Interviewer: The target is nuclear movement protein nudC, from leotiomyceta.

Target sequence: MADVKEPTPQEEATAKAKEAEEQAALPYKWTQTIGDLDITLEVPGNLKGRDLKVEIKKKSLVLGIKGQEPIISGDFPHEIHVDDSTWTLTSSPSGTKTLELHLDKINKMEWWAHVITSAPKIDITKITPENSKLGDLDGETRGMVEKMMYDQRQKEMGQPTSDEQKKVDMLENFKKQHPEMDFSKAKMN

Starting minibinder: QLSARERRRAAYMLIRLLRRARRAYYRAAASGDPADAERLLRLIRRLERALRRFADENPDIEFQQ

Folding the sequences together gives this model.
Amino acid sequence: MADVKEPTPQEEATAKAKEAEEQAALPYKWTQTIGDLDITLEVPGNLKGRDLKVEIKKKSLVLGIKGQEPIISGDFPHEIHVDDSTWTLTSSPSGTKTLELHLDKINKMEWWAHVITSAPKIDITKITPENSKLGDLDGETRGMVEKMMYDQRQKEMGQPTSDEQKKVDMLENFKKQHPEMDFSKAKMN
Amino acid sequence: QLSARERRRAAYMLIRLLRRARRAYYRAAASGDPADAERLLRLIRRLERALRRFADENPDIEFQQ
């Protein structure tokens, strides 16, 4: 019976370094949570959305600049919800733009080893709870959306937004807790 | 202050909510449920205004509509 040899710390480090090298060689960067996946790449700063070809299909992707060869063209290893997937184009201080695709996974209980089946894989057995911190970011994002919806409703009713009310509430609570202090110089910000 | 990434993820959530509300509206309209359809239309309009405000507040971000 052949013994299954566990990798040494150096063998593990070499494999990790090779993985990092292969991922860094991709024409894009990507991150994932258990439920979604973001693909990020830099494009020339003079481009607008209409200059891009972005075809997000249930199991394939074509991404590029119109009139040029695709930057990404291939199949996903798993299916996505097309209608819940989208993209943004963000201006950066460097003068380039960041094109980001947000893909909503159909199976929200599996990690992807790669974005495109022809691309090198990552070792998904090494994903830690810290790699799922994008889920915590989703909680902050949900809070921002809820705040925006609340503030919009308040403006429609002629009432203070949450920021306006929070500033008023913080000062009033501070005054109640410190009646001995002079608040004549306090600012609402 | 939110990073560009945090702002982009907020946009993704707004867009997802809007698209889901539109699909639900079409289903309610097709099933002949006018009260539910009216509630969904109000939600759609609120989400559309929130996305417009987001776009105004984040002019560095262009997103698929």

All structures and binding outcomes here are computational estimates, not measurements.

What does R8I, in the binder's first helix, do?

Designer: The predicted effect is strongly negative. Binder R8 lies against target E100 and forms a salt bridge with it. Isoleucine touches target T88 instead but cannot pair with a charge. Binder R9 and Y12 also lose contacts, so the damage seems to spread along the helix.

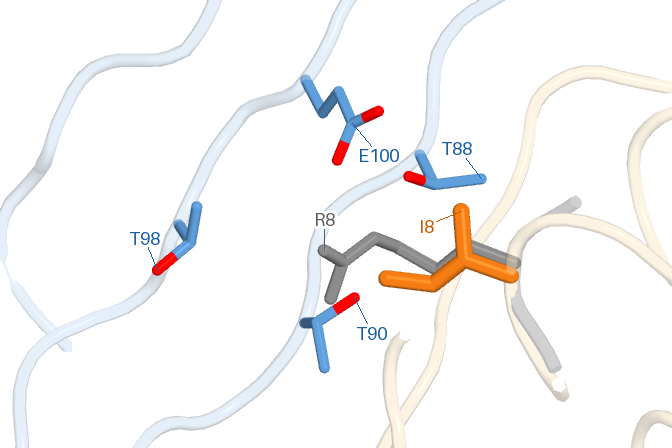
R8I beside target T88, T90 and E100, with the old side chain gray, the new one orange and target residues blue. Dashes in these pictures mark polar contacts in a single prediction; only those that persist from model to model count as bonds in the text.

Interviewer: And R5I, a turn earlier?

Designer: It is inferior by the score. Binder R5 makes a hydrogen bond to target T31 and a salt bridge to D38. Isoleucine, short and nonpolar, can make neither and finds no lasting contact.

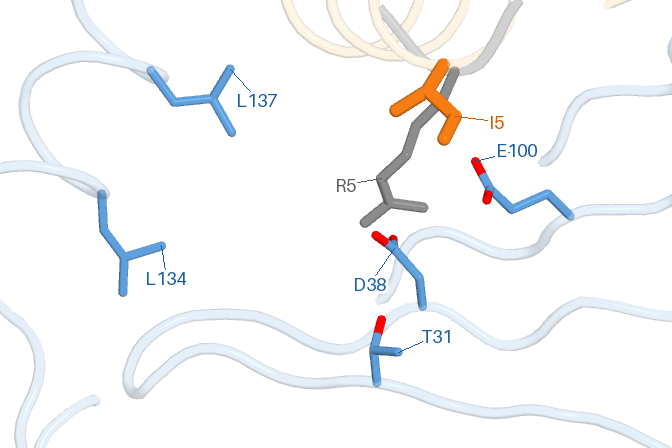
R5I with target T31, D38 and L137.

Interviewer: What about E6Y with I15D, both in that helix?

Designer: The pair is expected to reduce affinity sharply. In the baseline, binder E6 rests against target L137, near the like charge of E140, while binder I15 grazes target T86. The variant cannot be placed reliably on the target, so its contacts offer no explanation, and neither substitution can be blamed alone.

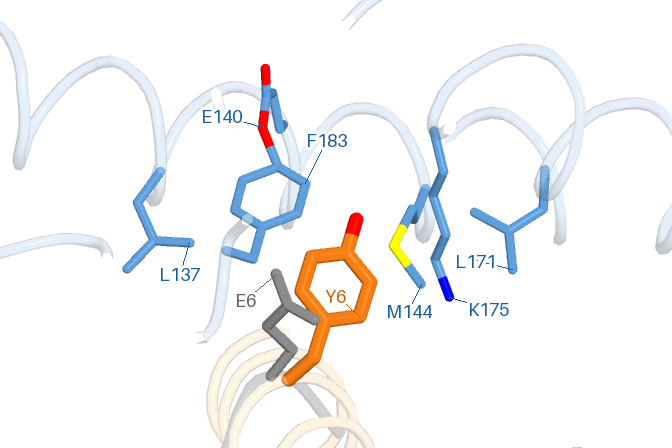
E6Y with target L137, E140 and M144.

Interviewer: How does R9N fare?

Designer: Its predicted effect is negative. From the first helix, binder R9 forms salt bridges with target D36, D38 and D138. Asparagine keeps no stable contact, probably because this acidic cluster calls for both reach and positive charge.

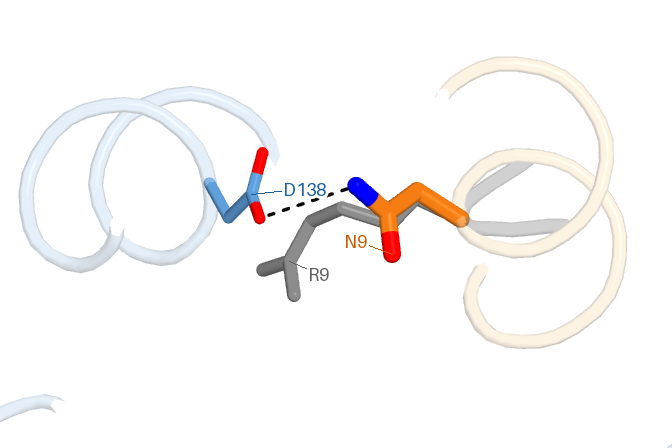
R9N near target D138, with the old binder laid onto the new pose.

Interviewer: What happens with Y12W, one turn further along?

Designer: It is far inferior by the score. Binder Y12 nestles among target T86, T88, E100 and H102, hydrogen bonding to T88 and E100. Tryptophan keeps T86 and H102 but trades the others for target D36 and a bond to the D84 backbone. The binder shifts, suggesting that the larger ring does not fit the same site.

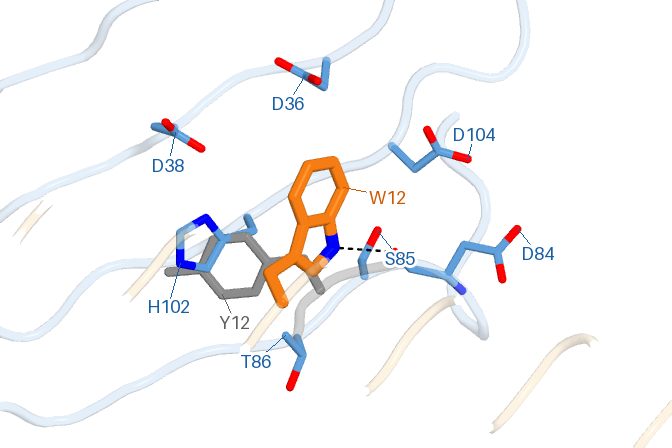
Y12W with target D36, D84, T86 and H102.

Interviewer: And I61D, in the binder's strand?

Designer: That should greatly reduce predicted affinity. Binder I61 lies across target T88 and T90. Aspartate keeps T90 and bonds to the backbone of target S91, but the pose moves and binder D60 loses its own backbone bond to S91. A nonpolar side chain may hold the strands together better.

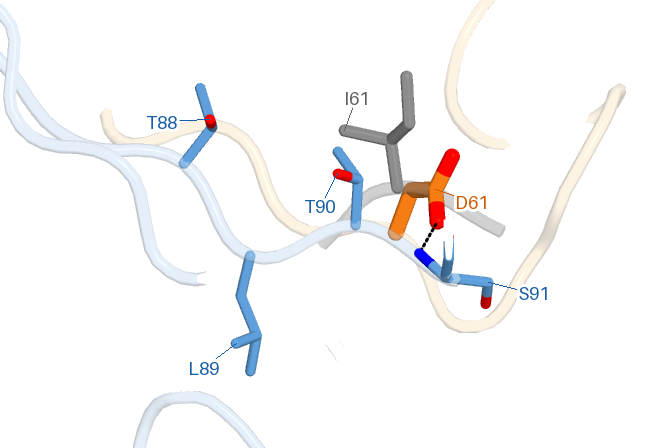
I61D beside target T88, T90 and S91.

Interviewer: This step combines R8T with D60L, in the loop before the strand. What is the result?

Designer: A large negative effect is predicted. No dependable binding arrangement emerges. Threonine cannot reproduce binder R8's salt bridge to target E100. Binder D60 bonds to target S91 through its backbone, which leucine could in principle still do, so its share of the harm is unclear.

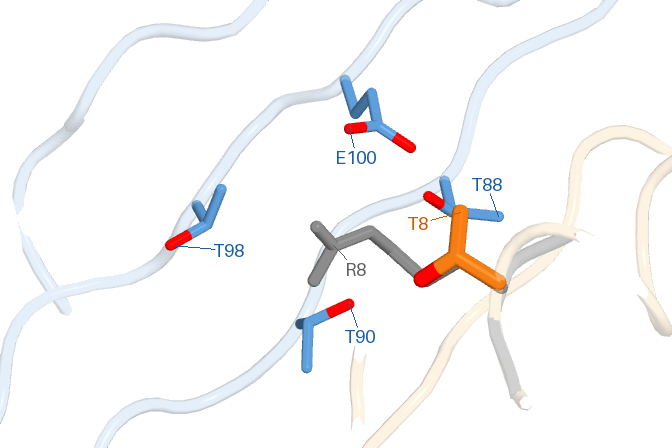
R8T near target T88 and E100, with the variant laid onto the earlier design's pose.

Interviewer: What about Y12S with R53H, in the second helix?

Designer: By the score, it falls far below the baseline. Again the binder's placement is uncertain. Serine lacks the ring that binder Y12 sets against the target's strands, and histidine may not reach the target M148 backbone as binder R53 does. Either loss could matter.

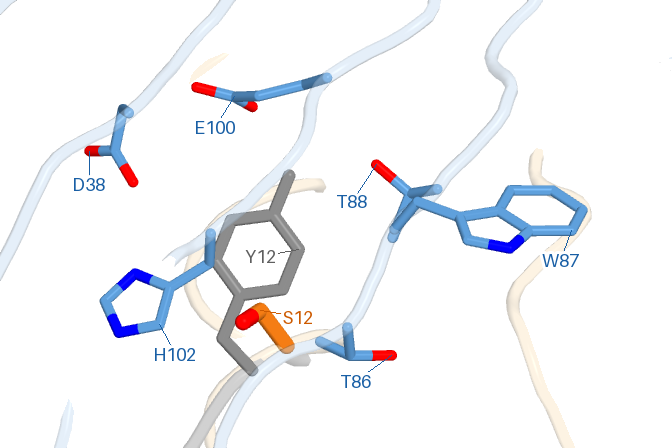
Y12S with target T86, T88, E100 and H102.

Interviewer: How does R8N compare with the baseline?

Designer: It is expected to reduce affinity, though less than R8I. Asparagine gives up the salt bridge to target E100 for hydrogen bonds to T88 and T90, while binder Y12 loses its own hydrogen bonds. The new polar contacts may partly compensate for the missing charge.

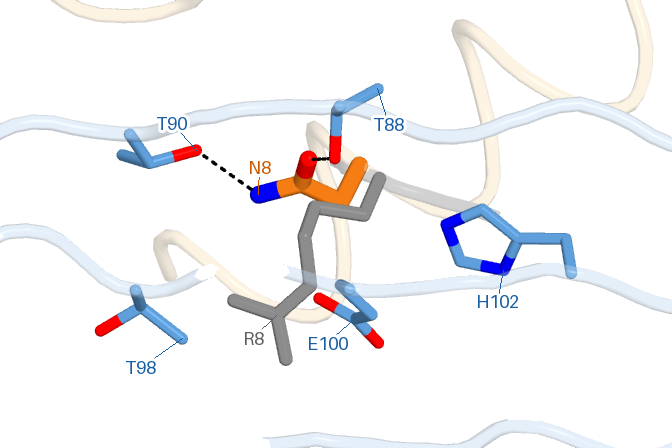
R8N with target T88, T90 and E100.

Interviewer: And R16L with R23K, later in the first helix?

Designer: The predicted effect is strongly negative. Leucine keeps binder R16's contact with target D84 and adds T86. Binder R23 pairs with target D83 and D84, whereas lysine pairs only with D83. The pose shifts and contacts with target T88, M148 and M149 drop away, but this step cannot separate the two causes.

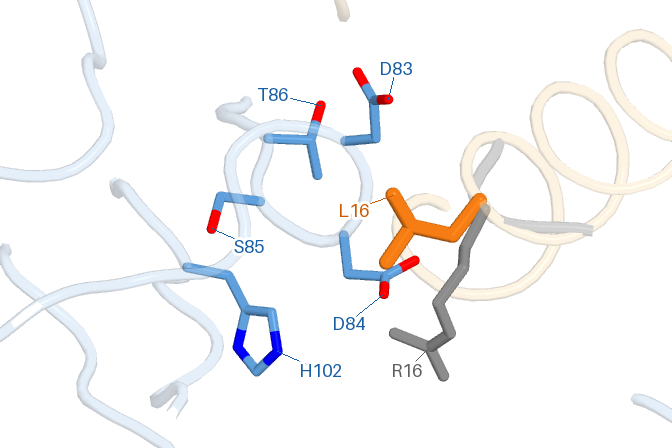
R16L near target D84 and T86, with the old binder laid onto the new pose.

Interviewer: What do R8V and L17I do in that helix?

Designer: Together they are far inferior by the score. Valine touches target T88 and forfeits the E100 salt bridge, and binder R9 loses its bridge to target D36. Binder position 17 only brushes target V145 either way. The resemblance to R8I points toward valine without isolating it.

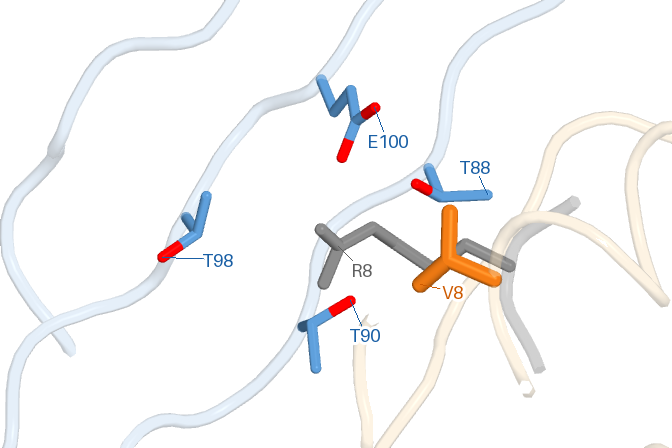
R8V with target T88, T90 and E100.

Interviewer: What about R46T and L47T, in the second helix?

Designer: The predicted effect is positive, and both enter the baseline. Binder R46 touches target M149 and bonds to Q152 through its backbone. T46 sits against target M149, Q152, R153 and E156, hydrogen bonding to E156. Binder position 47 keeps its M149 contact, and binder L14 and L17 now reach that methionine too. Smaller side chains may let this target helix settle closer, although neither substitution earns the credit alone.

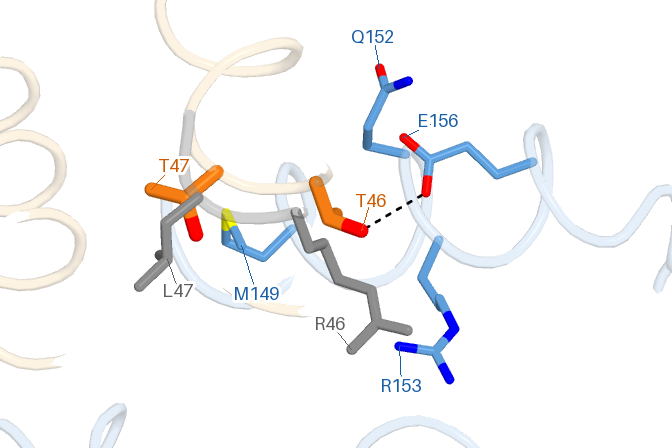
R46T and L47T with target M149, Q152, R153 and E156.

Interviewer: How does R16K fare on that baseline?

Designer: It is superior by the score and is carried forward. Lysine retains arginine's contact with target D84, adds a salt bridge to D104 and touches F183. Binder R20 also gains target F183 and a bond to the D182 backbone. The slimmer charged group seems to suit this spot between acidic residues and the target's tail.

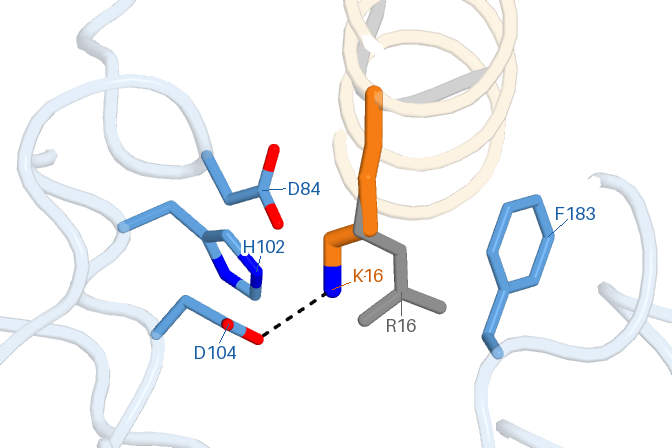
R16K with target D84, D104 and F183.

Interviewer: And A4T with Y12F, both in the first helix?

Designer: They are expected to reduce affinity greatly. Binder A4 has no lasting contact, and threonine only skims target T90. Phenylalanine keeps tyrosine's neighbours and adds target W87, but has no hydroxyl to bond with T88 and E100. That loss plausibly contributes.

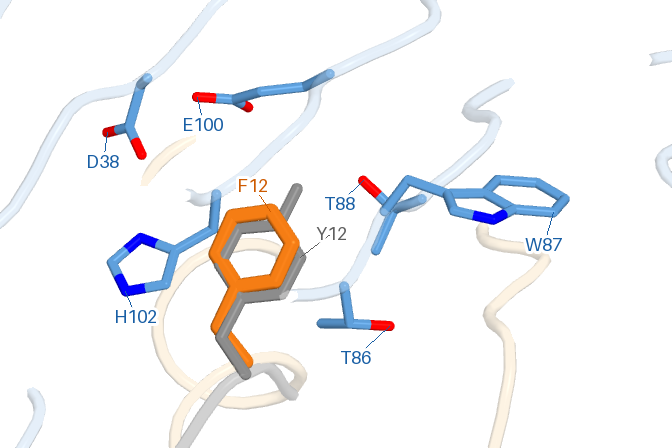
Y12F with target W87, T88 and E100.

Interviewer: What comes of R5K with R8V?

Designer: The variant is far inferior by the score. Binder R5's salt bridge to target D38 disappears, with lysine just grazing L137. Valine loses the E100 bridge and makes only faint contacts. Charge alone apparently does not preserve position 5's pairing, at least alongside valine.

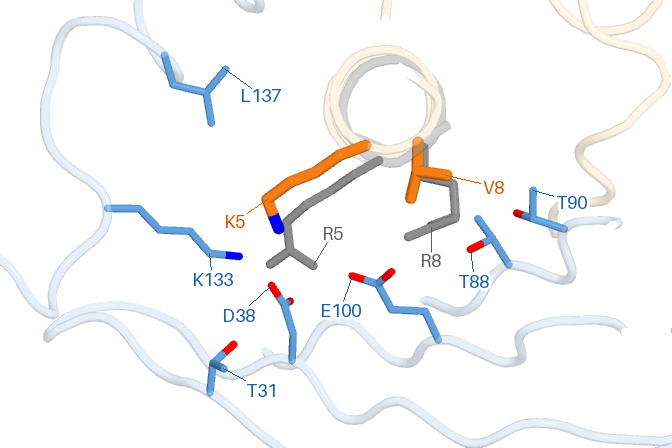
R8V and R5K with target D38, E100 and L137.

Interviewer: What about D36A, in the binder's second helix?

Designer: The predicted effect is neutral, so the baseline stays. Neither side chain steadily touches the target. Binder K16 and L17 lose some contacts with the target's tail, at no evident cost.

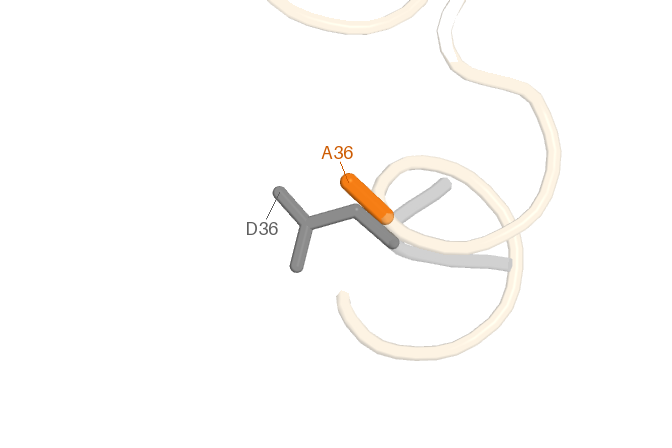
Binder D36A, with no target residue close enough to draw.

Interviewer: And Y12F by itself?

Designer: Its predicted effect is negative. The ring again sits among target T86, W87, T88, E100 and H102 without tyrosine's hydrogen bonds, which supports a role for the hydroxyl. The drop is larger when A4T is included, for reasons the contacts do not reveal.

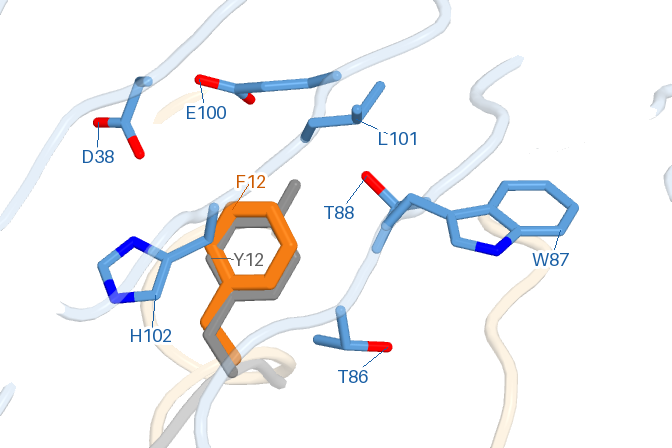
Y12F with target T86, T88, E100 and H102.

Interviewer: Which design is best overall?

Designer: The one carrying R16K, R46T and L47T, which is far superior to the start by the score and has a confidently predicted interface.

Final sequence: QLSARERRRAAYMLIKLLRRARRAYYRAAASGDPADAERLLRLIRTTERALRRFADENPDIEFQQ

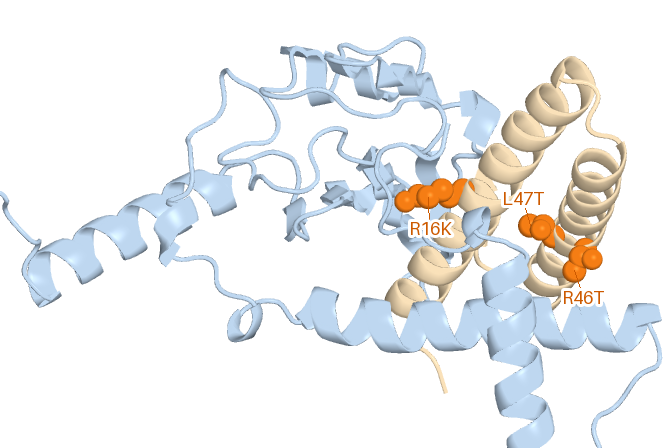
The final complex, with the target pale blue, the binder pale orange and the side chains changed by R16K, R46T and L47T as orange spheres.

Interviewer: What does this target want from a binder?

Designer: The predictions favor a first helix that offers long, positive side chains to the target's acids: binder R5 for D38, R8 for E100, and R9 for D36, D38 and D138. At binder position 16 they prefer lysine, which pairs with target D104. At position 12 they favor tyrosine, probably because it combines a ring that fits with a hydroxyl that bonds to target T88 and E100.

In the binder's strand, nonpolar I61 is preferred over aspartate against target T88 and T90. In the second helix, the compact pair T46 and T47 is favored against the target helix bearing M149 and E156.

The predictions argue against neutral replacements for binder R5, R8 or R9, against enlarging Y12 or removing its hydroxyl, and against an acid at position 61.